User: The target is an RNA methyltransferase from Pentapetalae, possibly just one domain of it. Where does my antibody Fv sit on it?

Target: MGFTHRESGTMLGAPKQFLSVTKWIHLNWGDDGLISLFTKIWRLLHPGGVFVLEPQPWESYEKNRRVSETTASNYRSIMFRPESFQEILLDKIGFRMVEDVTSGLSDTRTGFDRPIFAFYK

Starting Fv: VH: QVQLVESGGGVVQPGRSLRLSCAASGFTVNEYNMHWVRQAPGKGLEWVALINAKGNSKYYSDSVKGRFTISRDNSKNTLYLQLKSLRPDDTAVYYCVGMFRDDDDDWRDHWGQGTLVTVSS VL: DIQMTQSPSSLSASIGDRVTITCRASRHTSNMLNWYQHKPGRAPKLLIYEATKLNAGVPSRFSGSGSGTDFTFTISSLQPEDFATYYCQQFYFRSSAFGGGTKVDIK

Advisor: It covers a surface of helices and loops, where Ile35, Met79 and Ile88 lie among charged residues such as Asp32, Arg66, Arg81 and Asp91. Numbering is sequential along each chain, with HC for heavy and LC for light. All structures and binding effects here are computed, not measured.

User: HC Asp103, in CDR-H3, hydrogen-bonds through its backbone to target Arg66. What does D103L do?

Advisor: The modelled interface improves, and this variant becomes the baseline. Leucine packs against target Arg65, Arg66, Ala72, Tyr75 and Arg76, with a backbone bond to Arg65. Arginines have long hydrocarbon stems, which probably explains why this basic patch suits a nonpolar residue.

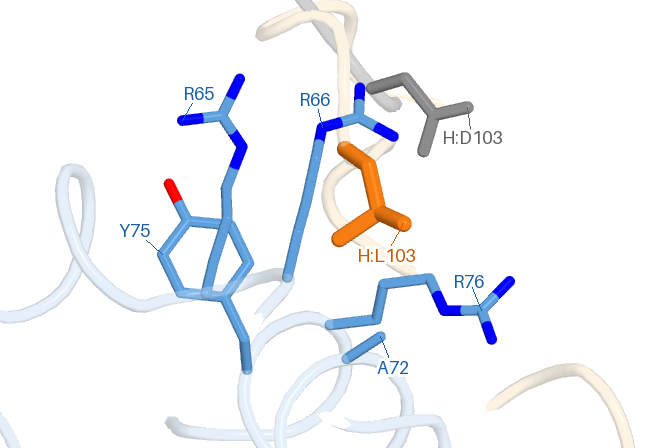
HC D103L, old side chain gray and new orange, with target Arg65, Arg66, Ala72, Tyr75 and Arg76 in blue. The close-ups each come from a single predicted structure, whose polar contacts are dashed; the text counts only contacts that most of the models share.

User: LC Tyr92, in CDR-L3, lies against target Glu87 and Ile88 and hydrogen-bonds to Asp91. How about Y92R?

Advisor: It comes out behind in the prediction and is dropped. Arginine forms a salt bridge with Glu87 but gives up the ring's packing, while LC Arg27 loses its bridge to Asp91. The new charge pair apparently cannot compensate.

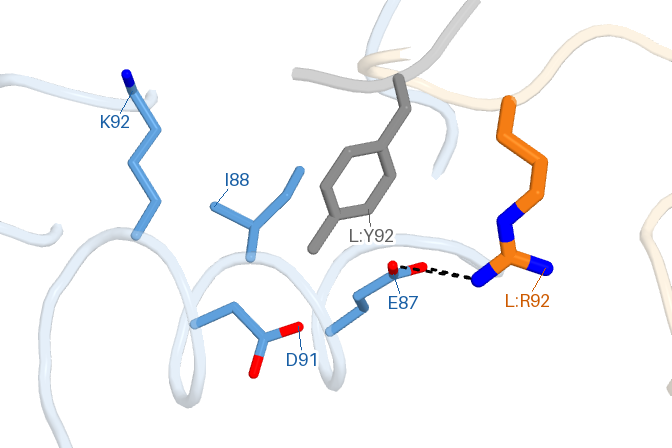
LC Y92R with target Glu87, Ile88, Asp91 and Lys92.

User: And Y92F, at that same tyrosine?

Advisor: The prediction hardly moves, so the baseline stays. Phenylalanine still rests on Glu87 but cannot bond to Asp91, suggesting that the ring matters more than the hydroxyl.

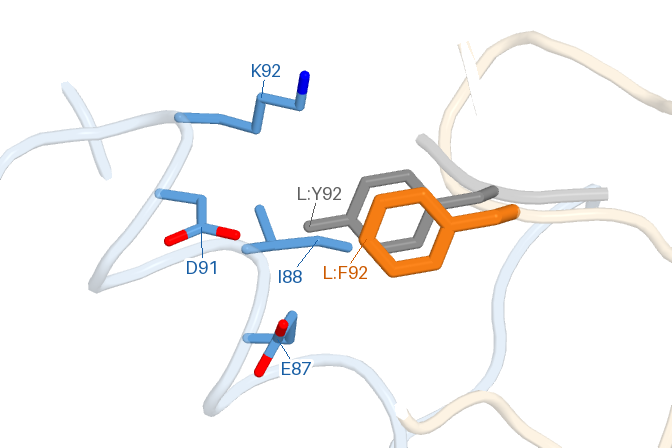
LC Y92F with target Glu87, Ile88, Asp91 and Lys92.

User: HC Asp106, in CDR-H3, has no consistent target contact. What happens with D106Y?

Advisor: This variant is more likely to bind, by the model, and becomes the baseline. Tyrosine makes no steady contact either, though HC Arg101 trades a bond to target Tyr75 for packing on Arg76. The contacts leave the gain unexplained.

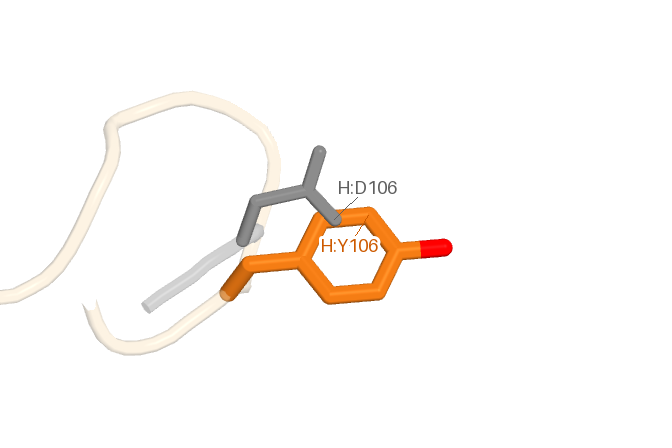
HC D106Y, with no target residue near enough to draw.

User: LC Ser30, in CDR-L1, makes a backbone hydrogen bond to target Ser84. What about S30R?

Advisor: The modelled interface deteriorates sharply, and serine stays. The model cannot place this variant reliably, so the cause is uncertain.

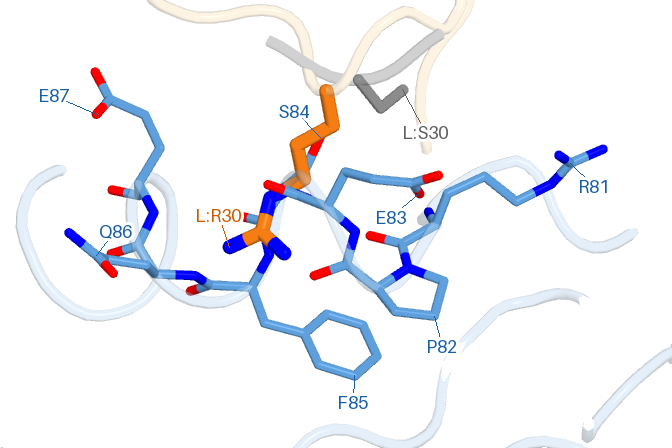
LC S30R overlaid on the earlier design's pose, with target Arg81 through Glu87.

User: What if HC K54R, G55T and F100R come together with LC Y92F? In CDR-H2, Lys54 grazes target Trp29 and Asn74, and Gly55 has no steady partner. HC Phe100 leans on Arg76, and LC Tyr92 still meets Glu87, Ile88 and Asp91.

Advisor: The combination is expected to help, and all four enter the baseline. HC Arg54 packs on target Ser73, HC Thr55 brushes Asp32, and LC Phe92 covers Glu87 and Ile88. HC Arg100 stays against Arg76 despite their like charges. HC Arg101 loses a salt bridge to Glu62 but gains packing on Trp58 and bonds to the backbone of Tyr75 and Ile78. No single mutation can take the credit, and Y92F alone was neutral earlier.

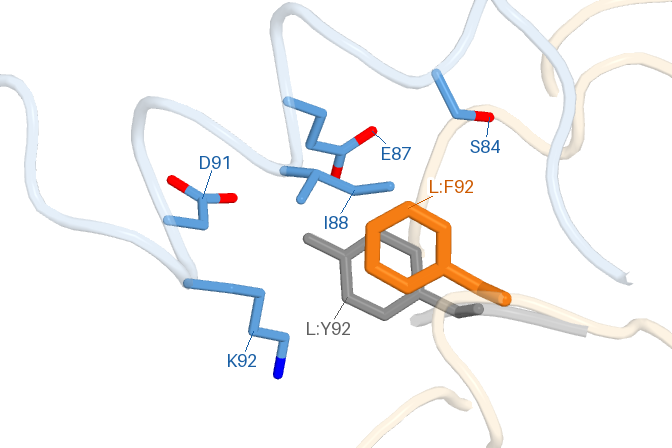
LC Y92F, one of the four mutations, with target Ser84, Glu87, Ile88, Asp91 and Lys92.

User: HC Asn52, in CDR-H2, only skims target Asp32. How does N52H fare?

Advisor: It comes out ahead in the prediction and is kept. Histidine hydrogen-bonds to target Asp31 and the Ser77 backbone, and packs against both residues and Met79. Its polar ring seems to span a gap that asparagine leaves open.

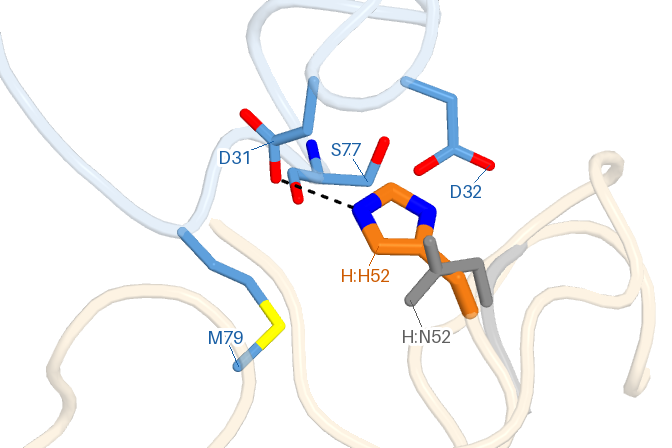
HC N52H with target Asp31, Asp32, Ser77 and Met79.

User: LC Arg27, in CDR-L1, forms a salt bridge with target Asp91, close to the like-charged Lys92. What does R27Y do?

Advisor: By the model, binding is about as likely as before, so arginine stays. Tyrosine packs on Glu87 and Asp91 and hydrogen-bonds to the latter. The salt bridge looks replaceable.

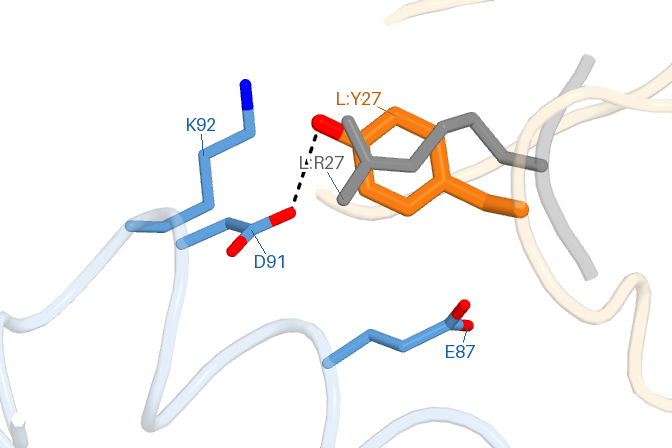
LC R27Y with target Glu87, Asp91 and Lys92.

User: Next door, LC His28 just brushes target Glu87. And H28N?

Advisor: The modelled interface is essentially unchanged, as is the baseline. Asparagine only grazes Ser84 and Glu87, so probably neither side chain contributes much.

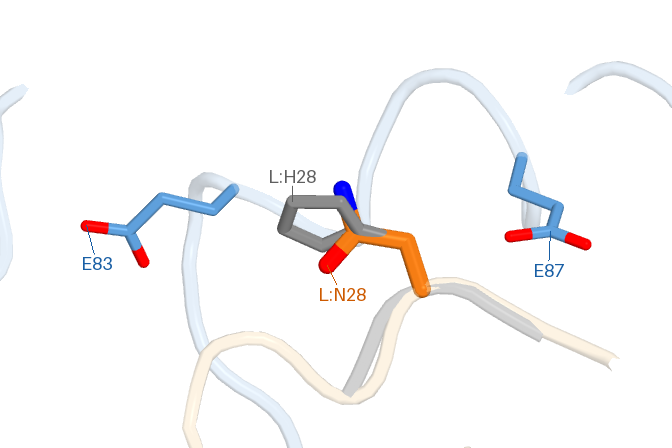
LC H28N with target Glu83 and Glu87.

User: HC Asn33, in CDR-H1, hydrogen-bonds to the backbone of target Ser77 and packs on Ser77 and Met79. What about N33Y?

Advisor: It is expected to hurt badly and is discarded. Tyrosine keeps only the Met79 contact, and HC His52 also loses its bonds to Asp31 and Ser77. The bulky ring probably disrupts a closely fitted polar network.

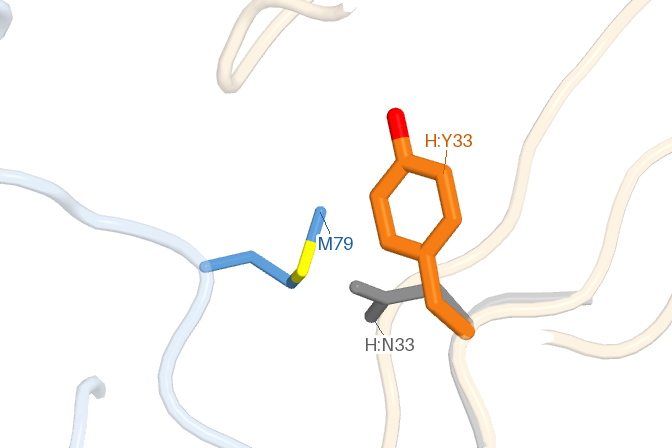
HC N33Y with target Met79, the old binder overlaid on the new pose.

User: LC Arg94, in CDR-L3, starts out salt-bridged to target Asp32 but by now makes only glancing contact with it and Ile35. What does R94M do?

Advisor: The model makes this variant more likely to bind, and it becomes the baseline. Methionine settles against target Asp31, Met79 and Phe80. A flexible nonpolar chain plausibly suits this partly hydrophobic spot better than an underused charge.

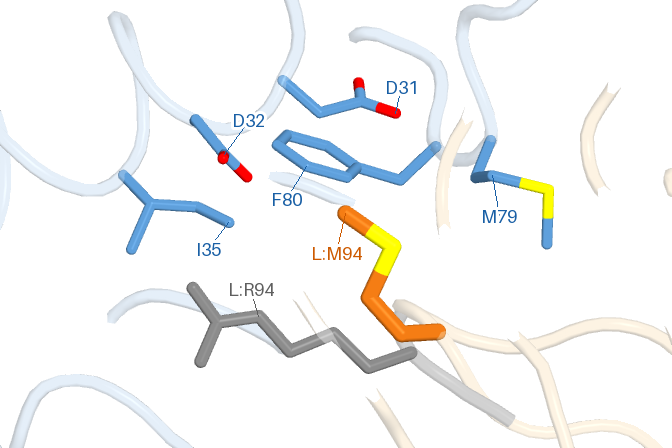
LC R94M with target Asp31, Asp32, Ile35, Met79 and Phe80.

User: HC Leu50, in CDR-H2, lightly touches target Met79. How about L50Y?

Advisor: The modelled interface deteriorates, so leucine remains. Tyrosine gets no better hold on Met79, which gains contact with HC Trp107 and LC Met32 but loses HC Asn33. The extra bulk may disturb its neighbours.

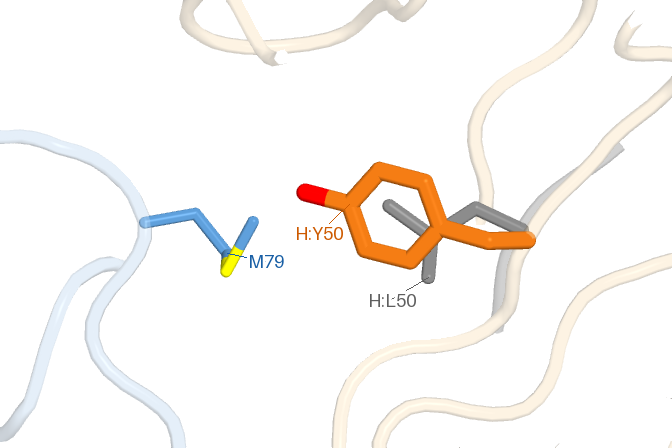
HC L50Y with target Met79.

User: LC Ser30 now rests against target Glu83 and hydrogen-bonds to Ser84. What happens with S30K?

Advisor: It comes out level in the prediction, and the baseline holds. Lysine keeps the Glu83 contact without the Ser84 bond. Length and positive charge alone therefore seem not to explain the arginine result, although the baseline has changed since then.

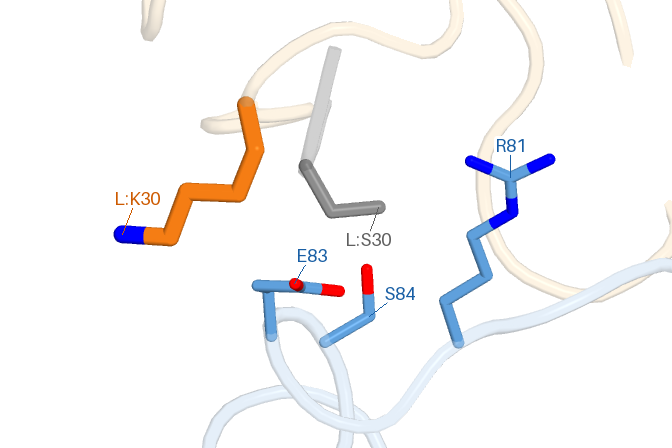
LC S30K with target Arg81, Glu83 and Ser84.

User: LC Arg27 still pairs with target Asp91. What does R27S do?

Advisor: It is expected neither to help nor to hurt, and is not adopted. Serine has no steady contact, while LC Thr29 gains hydrogen bonds to Glu87 and LC Ser30 loses its bond to Ser84. As with tyrosine, the salt bridge appears dispensable.

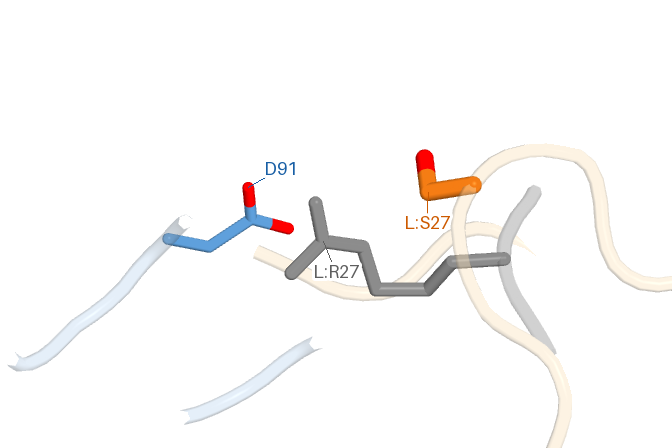
LC R27S with target Asp91.

User: Which design is best overall?

Advisor: The one carrying HC N52H, K54R, G55T, F100R, D103L and D106Y, with LC Y92F and R94M. It comes out far ahead of the start in the prediction, with a confidently modelled interface.

Final Fv: VH: QVQLVESGGGVVQPGRSLRLSCAASGFTVNEYNMHWVRQAPGKGLEWVALIHARTNSKYYSDSVKGRFTISRDNSKNTLYLQLKSLRPDDTAVYYCVGMRRDLDDYWRDHWGQGTLVTVSS VL: DIQMTQSPSSLSASIGDRVTITCRASRHTSNMLNWYQHKPGRAPKLLIYEATKLNAGVPSRFSGSGSGTDFTFTISSLQPEDFATYYCQQFFFMSSAFGGGTKVDIK

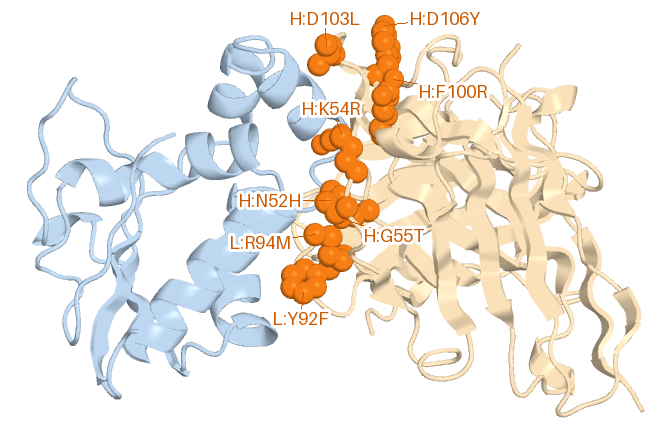
The final complex, target pale blue and binder pale orange, with side chains that differ from the start as orange spheres.

User: So what does this target want from a binder?

Advisor: The predictions favor nonpolar packing around a fitted polar centre. That means leucine at HC 103 against the target's arginine stems and Tyr75, methionine at LC 94 against Met79 and Phe80, and an aromatic ring at LC 92 over Glu87 and Ile88. At the centre, they favor compact hydrogen bonders: HC Asn33 and His52 for the Ser77 backbone, with His52 also reaching Asp31.

HC Arg101 and LC Phe91 and Phe93 also carry the modelled interface, though none is varied. HC Arg54, Thr55 and Arg100 are supported only as a group, and HC Tyr106 is favored for unclear reasons. LC 27 and 28 tolerate the changes tried.

The predictions argue against tyrosine at HC 33 or 50 and arginine at LC 30 or 92. A nearby acidic residue on the target is not reason enough to add a positive charge.